The surface this binder covers is a patch of loops on a cupin type-2 domain-containing protein from Streptomyces, where arginines and histidines lie among small and nonpolar residues. The binder is an antibody Fv. Its residues are marked HC (heavy chain) or LC (light chain) and numbered sequentially along each chain. All structures and binding effects described here are computed, and none has been measured.

Target sequence: MGGQQATVRTAGARKPSAPAGRKIVIPPGGCTGWHYHRVRLDAVVLAGTLTRVLHDGTIAVHRAGTAFVEPAGIRHLHLGHNLGSEPVVLHVTPALPPGTPFSIPAPAPHGVTPAVCREHAGEPVPPG

Starting design: VH: QVQLVQSGAEVKKPGASVKVSCKGSGYTFAKSWMHWVRQAPGQRLEWIGEIYPETGFTKYNQKFKGRVTLTVDISASTAYMELSSLRSEDTAVYYCARNGLDLDHNYLDIWGQGTLVTVSS VL: DVVMTQSPLSLPVTPGEPASISCRSSQSLLYIPGNSLLNWYLQKPGQSPQLLIYGVSNRDSGVPDRFSGSGSGTDFTLKISRVEAEDVGVYYCMQTRYYPYTFGQGTKVEIK

Folding the sequences together gives this model.
């Protein structure tokens, strides 16, 4: 019984497929501008440290390896800012149908100082 | 069906406080902004403030600064409005109302039945 | 505060006739292109306010198509193409662009 060297990974437990998503890159010093989403988004920080400013002015800092949720709707305005020297890379789910905008730009909330930042030109990066 | 059911009418003396409750049902209470609005007899509607139950974030009309407190009890799906240092001009019907679900707009889609608060000596 | 001004304040109508209510804001209510944050409510006698129209022209579920809204920026109009007896009450515009949110004075529609 020779020659049965299987190169196939074992028939052990199959891991679930990762949800379809997008990668977003924010260069050093860049920001997303104030915006909201029309769908709840789940984000994981793959690289860098993201600083978020929320609708009430709250600052949230997310380091690589952490996750956060962005609720939908104009009642949940937010801005993402890369204050570090490395790119911020996010994996964001779910992927949206073609023609569906990922974010809707909007004016800064009342009483929150507008961020002075270069909006990132980043396009979504296909998952993995 | 989505419903907002408020506590009953209150009669108060000047200087007292009142706490009105608003119980929501038929929707995800924690994830919908709740607003409070009042209407004095013969007057226009007046926005008091709003609360986002999941985080407890509040925004108040500055007219009521220091006298109004909005709170929630998520486990009871109930919002509360407390107004202190009552005056006769605080006599009004007080409404709770939730934010509508269209993500591109900001509006009040479901209103409670109203709670009459009368402030008299 | 953004001042909302309604006209007329009293509007007697005959059933079957059209009605038109104007609402003007002291500041532009434009939020993003094509989106002004102006809503309309009806308060029938003895009832809580009920939503008619949100975002200028979007009818709430169950609101008859005889109600329509238009306008942008600072000038808005609610129209009732054929008034029915059940339409009596006080109509309010409301802006939600700026804190504090503010309402118009109301327009009382009544059968003549």
């Amino acid at each position: 019984m020779g020659g049965q060297q299987a190169t196939v990974r074992t028939a052990g437990a199959r891991k679930p497929s990762a949800p379809a998503g997008r990668k977003i890159v924010i260069p050093p010093g860049g920001c997303t501008g104030w915006h909201y989403h029309r769908v709840r988004l789940d984000a994981v920080v793959l690289a860098g440290t993201l600083t978020r400013v929320l609708h009430d002015g709250t600052i949230a800092v997310h380091r690589a390896g952490t996750a956060f949720v962005e609720p939908a709707g104009i009642r949940h305005l937010h801005l993402g800012h890369n204050l570090g020297s490395e790119p911020v890379v996010l994996h964001v789910t779910p992927a949206l149908p073609p023609g569906t905008p990922f974010s809707i730009p909007a004016p800064a909330p009342h009483g929150v100082t507008p961020a002075v930042c270069r909006e990132h030109a980043g396009e979504p990066v296909p998952p993995g | 069906q989505v419903q907002l059911v408020q506590s009953g009418a209150e009669v108060k003396k000047p200087g007292a406080s009142v706490k009105v409750s608003c119980k929501g049902s038929g929707y995800t209470f924690a994830k919908s902004w709740m607003h409070w609005v009042r209407q004095a007899p013969g007057q226009r509607l007046e926005w008091i403030g709003e609360i986002y139950p999941e985080t407890g974030f509040t925004k108040y009309n500055q007219k009521f600064k220091g006298r109004v407190t909005l709170t929630v009890d998520i486990s009871a799906s109930t919002a509360y409005m407390e107004l202190s240092s009552l005056r006769s001009e605080d006599t009004a019907v007080y409404y709770c109302a939730r934010n509508g679900l269209d993500l591109d707009h900001n509006y009040l889609d479901i209103w409670g039945q109203g709670t009459l608060v009368t402030v008299s000596s | 505060d953004v001042v909302m001004t309604q006209s007329p304040l009293s509007l007697p109508v005959t059933p079957g006739e059209p009605a038109s209510i104007s609402c003007r804001s002291s500041q532009s209510l434009l939020y993003i292109p094509g989106n002004s944050l102006l809503n309309w409510y009806l308060q029938k006698p003895g009832q809580s306010p009920q939503l008619l129209i949100y975002g200028v022209s979007n009818r709430d579920s169950g609101v008859p198509d005889r109600f329509s809204g238009s306008g942008s920026g600072t000038d808005f109009t609610l129209k009732i193409s054929r008034v029915e007896a059940e339409d009596v009450g006080v109509y309010y515009c409301m802006q939600t662009r700026y804190y504090p949110y503010t309402f118009g004075q109301g327009t009382k529609v009544e059968i003549k």

Each mutant is built from, and compared with, the best design so far, called the template.

What happens when HC Leu103 goes to Ile and LC Tyr101 to Met? HC Leu103, in CDR-H3, lies against target Arg38, Ala72 and Gly73, and its backbone hydrogen bonds to that of target Ile74. LC Tyr101, in CDR-L3, hydrogen bonds to target Arg75.

Prediction: The pair destabilizes the modelled complex, and no reliable binding pose emerges. Methionine lacks the tyrosine hydroxyl, and isoleucine branches close to a bonded backbone, so either substitution could be responsible.

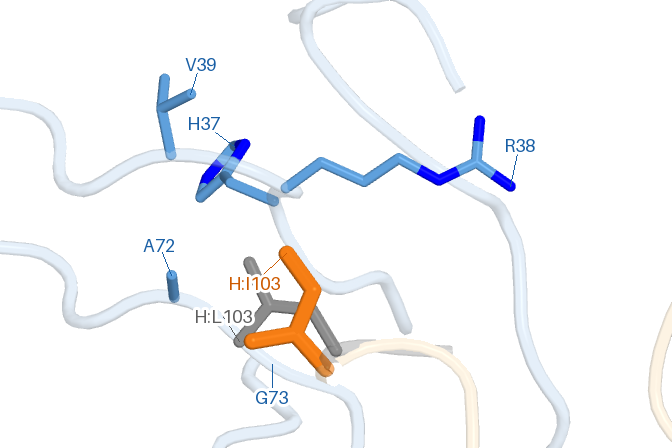
HC Leu103 to Ile, with the old side chain gray, the new one orange, and target His37, Arg38, Val39, Ala72 and Gly73 blue. Only one of the repeated predictions is pictured each time, with dashes for its possible hydrogen bonds; some don't hold up in repeat predictions, and the text doesn't count them.

What does HC His105 to Trp do? This CDR-H3 histidine only grazes target Ile74.

Prediction: Tryptophan is expected to destabilize the complex. The mutant cannot be placed with confidence, so its contacts are unknown, but the double ring may be too bulky for this part of the loop.

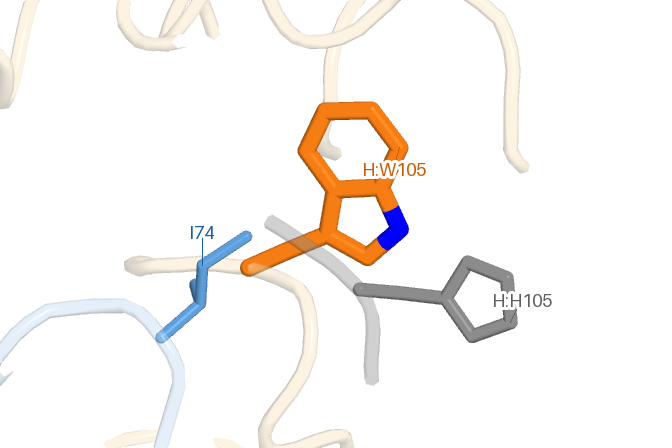
HC His105 to Trp, beside target Ile74.

How does HC Leu103 to Tyr fare? The leucine sits against target Arg38, Ala72 and Gly73, with a backbone hydrogen bond to Ile74.

Prediction: This mutant is computed to destabilize the complex, and its pose is uncertain. A rigid aromatic ring may fit poorly where the two backbones come so close.

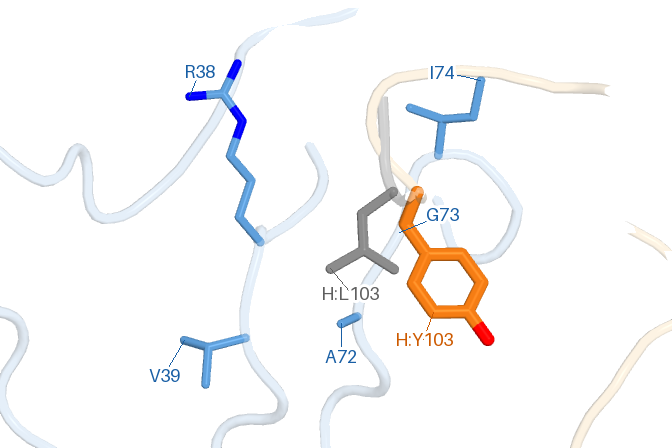
HC Leu103 to Tyr, overlaid on the template's pose, with target Arg38, Val39, Ala72, Gly73 and Ile74.

What follows from HC Asp104 to Ile? This CDR-H3 aspartate forms a salt bridge with target Arg38, and both touches and hydrogen bonds to target Tyr36.

Prediction: A less stable complex is expected, with no dependable pose. Isoleucine can supply neither the charge nor the side-chain hydrogen bond, which is the likely cost.

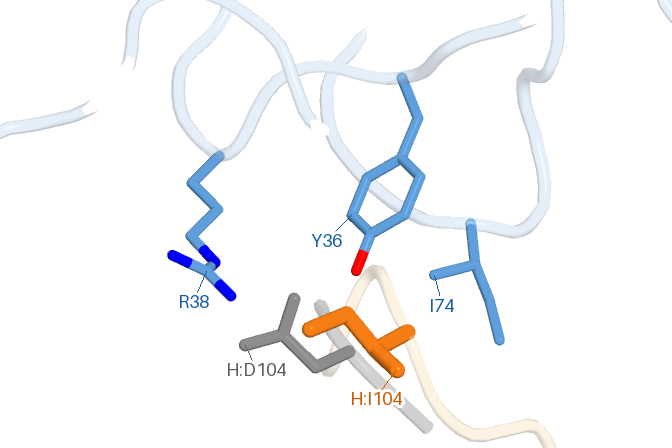
HC Asp104 to Ile, overlaid on the template's pose, with target Tyr36, Arg38 and Ile74.

What is the effect of LC Tyr31 to Phe? The tyrosine, in CDR-L1, rests on target Ile74, Ala106 and Pro107.

Prediction: The substitution is predicted to stabilize the complex greatly, and this mutant becomes the template. Phenylalanine keeps those contacts and adds target Leu77. Elsewhere, LC Tyr99 now meets target His110 and makes a backbone hydrogen bond to it. The two rings differ only by a hydroxyl, which is probably costly to bury against such a nonpolar patch.

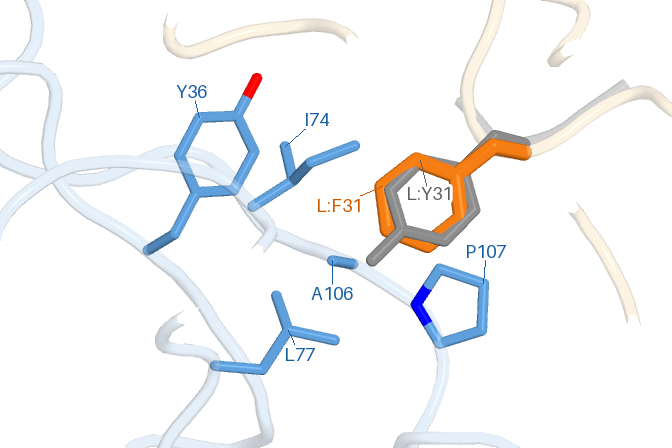
LC Tyr31 to Phe, among target Tyr36, Ile74, Leu77, Ala106 and Pro107.

How does the new template respond to HC Asp104 to Phe? The aspartate lies against target Tyr36 and Arg38, hydrogen bonding to the first and pairing its charge with the second.

Prediction: Phenylalanine strongly destabilizes the modelled complex and leaves the pose unresolved. As with isoleucine, nonpolar bulk seems a poor replacement for the carboxylate's interactions.

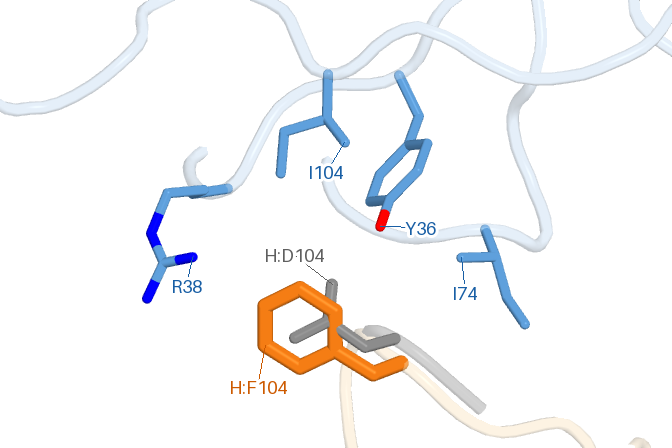
HC Asp104 to Phe, with target Tyr36, Arg38, Ile74 and Ile104.

What about HC His105 to Phe? The histidine still makes only marginal contact with target Ile74.

Prediction: Computed stability is essentially unchanged, and the template keeps histidine. Phenylalanine likewise just brushes Ile74. The position appears to accept a single ring more readily than tryptophan's larger one, although tryptophan was tried on the earlier template.

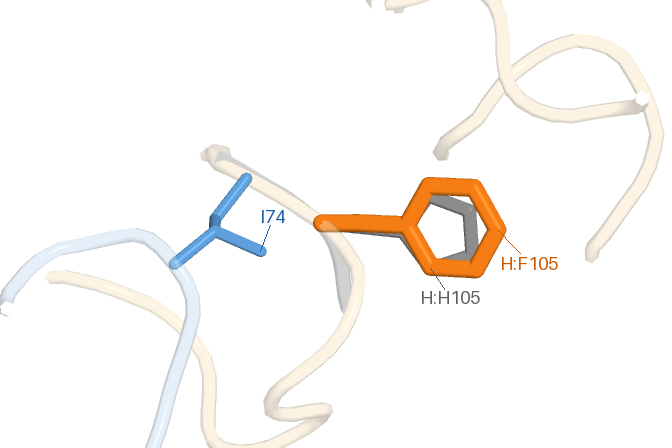
HC His105 to Phe, beside target Ile74.

What comes of LC Tyr98 to Gly? This CDR-L3 tyrosine leans on target His110.

Prediction: Glycine is predicted to destabilize the complex. It hardly reaches His110, and LC Tyr99 loses its backbone hydrogen bond to that residue, although HC Asn106 gains contact with target Ile74. Removing the ring probably takes away a supporting surface and loosens the loop.

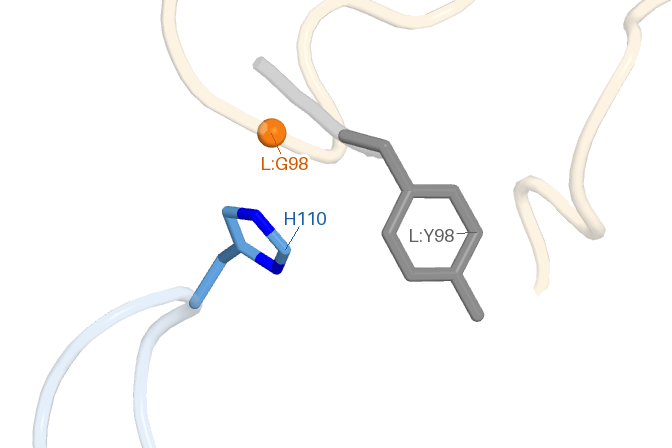
LC Tyr98 to Gly, with target His110.

What happens when HC Trp33 to Phe is combined with LC Phe31 to Tyr? HC Trp33, in CDR-H1, contacts target His55 and Arg75, while LC Phe31 covers target Ile74, Leu77, Ala106 and Pro107.

Prediction: Together they are expected to destabilize the complex severely, and no trustworthy pose results. The LC substitution undoes a large predicted gain and is a plausible cause, but the effect of HC Phe33 cannot be separated from it.

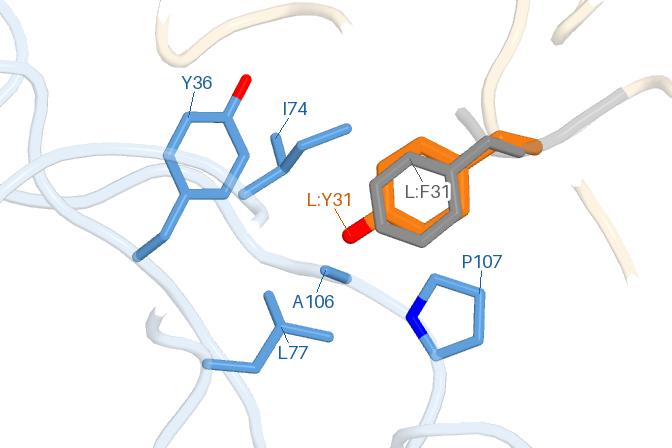
LC Phe31 to Tyr, overlaid on the template's pose, with target Tyr36, Ile74, Leu77, Ala106 and Pro107.

How does HC Tyr52 to Phe compare? This CDR-H2 tyrosine sits against target His76.

Prediction: The modelled complex is about as stable as before, so tyrosine stays. Phenylalanine keeps the His76 contact, suggesting that the hydroxyl contributes little here.

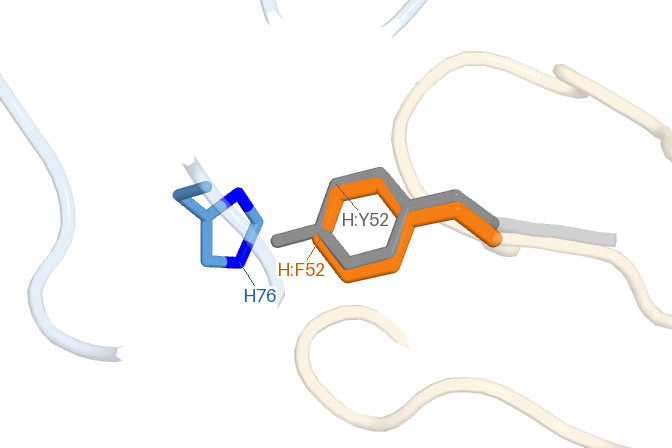
HC Tyr52 to Phe, next to target His76.

What does HC Leu103 to Glu do? The leucine still touches target Arg38, Ala72 and Gly73 and shares a backbone hydrogen bond with Ile74.

Prediction: Glutamate is predicted to stabilize the complex and is carried into the template. It keeps the same contacts and the backbone bond, so these alone do not explain the gain. No salt bridge appears, but a negative charge near Arg38 may still help. Glutamate is also flexible and, like leucine, lacks both isoleucine's early branch and tyrosine's ring.

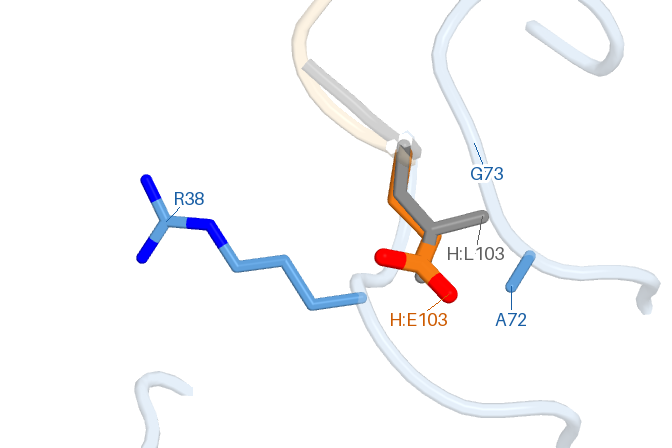
HC Leu103 to Glu, with target Arg38, Ala72 and Gly73.

What is the result of LC Tyr99 to Phe? This CDR-L3 tyrosine lies against target His110 and makes a backbone hydrogen bond to it.

Prediction: The substitution destabilizes the computed complex. Phenylalanine still touches His110, and HC Trp33 picks up a contact with target His55, but the backbone hydrogen bond is gone. The hydroxyl may help hold the loop in position for that bond.

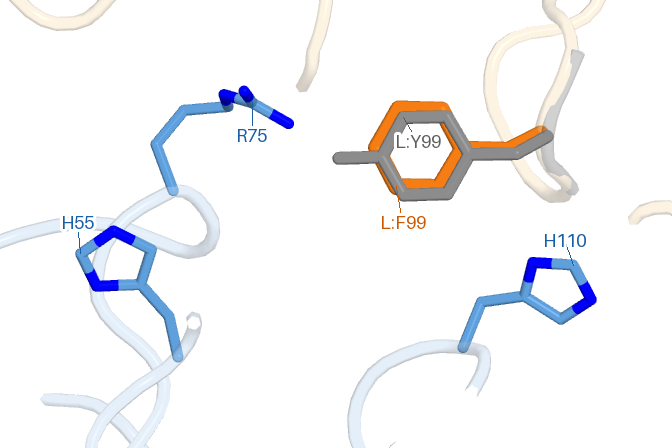
LC Tyr99 to Phe, with target His55, Arg75 and His110.

How do HC Trp33 to Tyr and HC Phe57 to His fare together? In the template, HC Trp33 rests against target Arg75, and HC Phe57, in CDR-H2, against target Asp56.

Prediction: The pair is expected to stabilize the complex, and both substitutions enter the template. Each new ring keeps its predecessor's partner, so the contacts offer no clear explanation. Histidine may be a better neighbor for an acidic residue, and tyrosine may fit better beside the arginine, but neither can be credited alone.

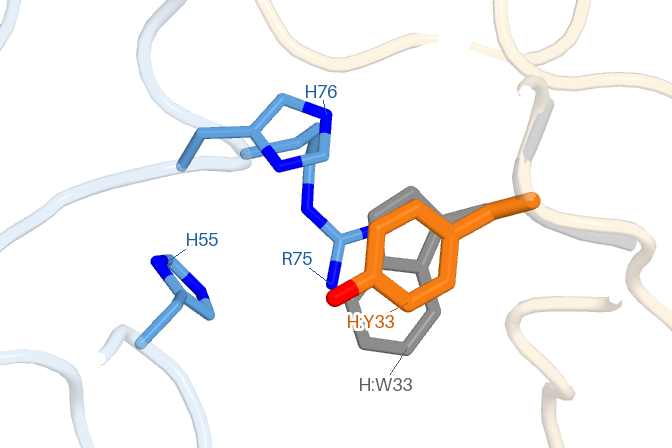
HC Trp33 to Tyr, with target His55, Arg75 and His76.

What follows from LC Tyr98 to Gln? The tyrosine ring lies against target His110.

Prediction: Glutamine is computed to destabilize the complex. It touches His110 and hydrogen bonds to it, and HC Tyr33 gains a hydrogen bond to the backbone of target Arg75. However, LC Tyr99 loses both its contact and its backbone bond with His110, and HC Asp104 no longer nestles against target Tyr36. As with glycine, losing the ring seems to unsettle the neighboring residue, a cost the new hydrogen bonds apparently do not repay.

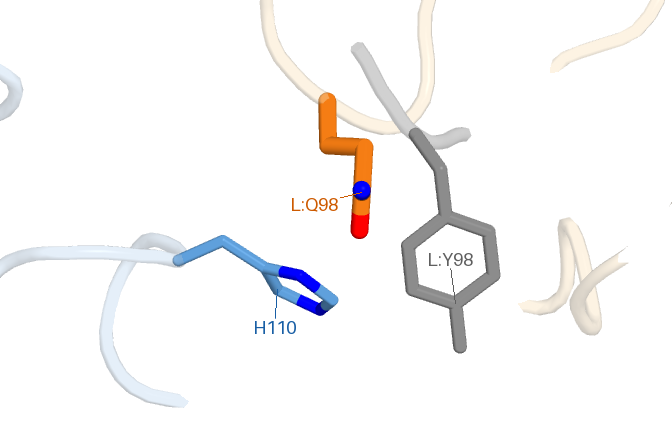
LC Tyr98 to Gln, with target His110.

The best design overall carries LC Tyr31 to Phe, HC Leu103 to Glu, HC Trp33 to Tyr and HC Phe57 to His. It is predicted to form a far more stable complex than the starting design, and its interface is modelled with confidence.

Final design: VH: QVQLVQSGAEVKKPGASVKVSCKGSGYTFAKSYMHWVRQAPGQRLEWIGEIYPETGHTKYNQKFKGRVTLTVDISASTAYMELSSLRSEDTAVYYCARNGLDEDHNYLDIWGQGTLVTVSS VL: DVVMTQSPLSLPVTPGEPASISCRSSQSLLFIPGNSLLNWYLQKPGQSPQLLIYGVSNRDSGVPDRFSGSGSGTDFTLKISRVEAEDVGVYYCMQTRYYPYTFGQGTKVEIK

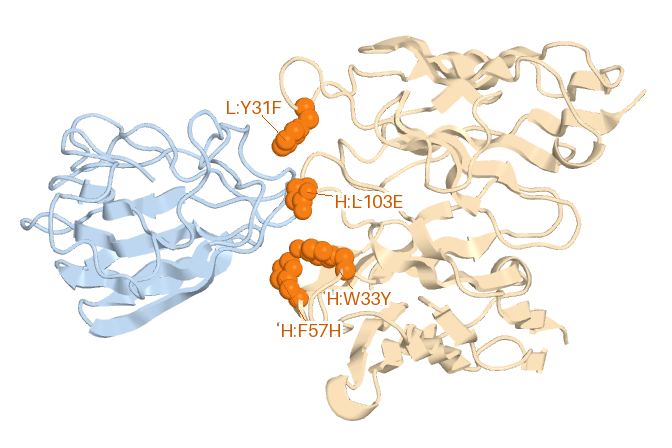
The whole final complex, with the target pale blue, the binder pale orange, and side chains that differ from the start as orange spheres.

The predictions favor a binder that matches each part of this surface with its own chemistry. The target's nonpolar patch of Ile74, Leu77, Ala106 and Pro107 prefers phenylalanine at LC 31, flanked by LC Ile32 and LC Leu37. Around target Arg38 and Tyr36, acidic side chains are favored: HC Asp104 supplies a salt bridge and a hydrogen bond, while HC Glu103 keeps the backbone pairing with target Ile74. Target His110 is best served by tyrosines at both LC 98 and LC 99.

Target Arg75 is surrounded by a salt bridge from HC Glu50, hydrogen bonds from HC Asn99 and LC Tyr99, and contacts from HC Tyr33 and HC Asn106, though of these only the two aromatic positions were varied. HC Tyr33 is favored jointly with HC His57, which lies beside target Asp56. HC 52 and HC 105 accept phenylalanine with no predicted gain.

The predictions argue against a ring hydroxyl at LC 31, nonpolar residues at HC 104, tyrosine at HC 103, tryptophan at HC 105, and removing either the ring at LC 98 or the hydroxyl at LC 99.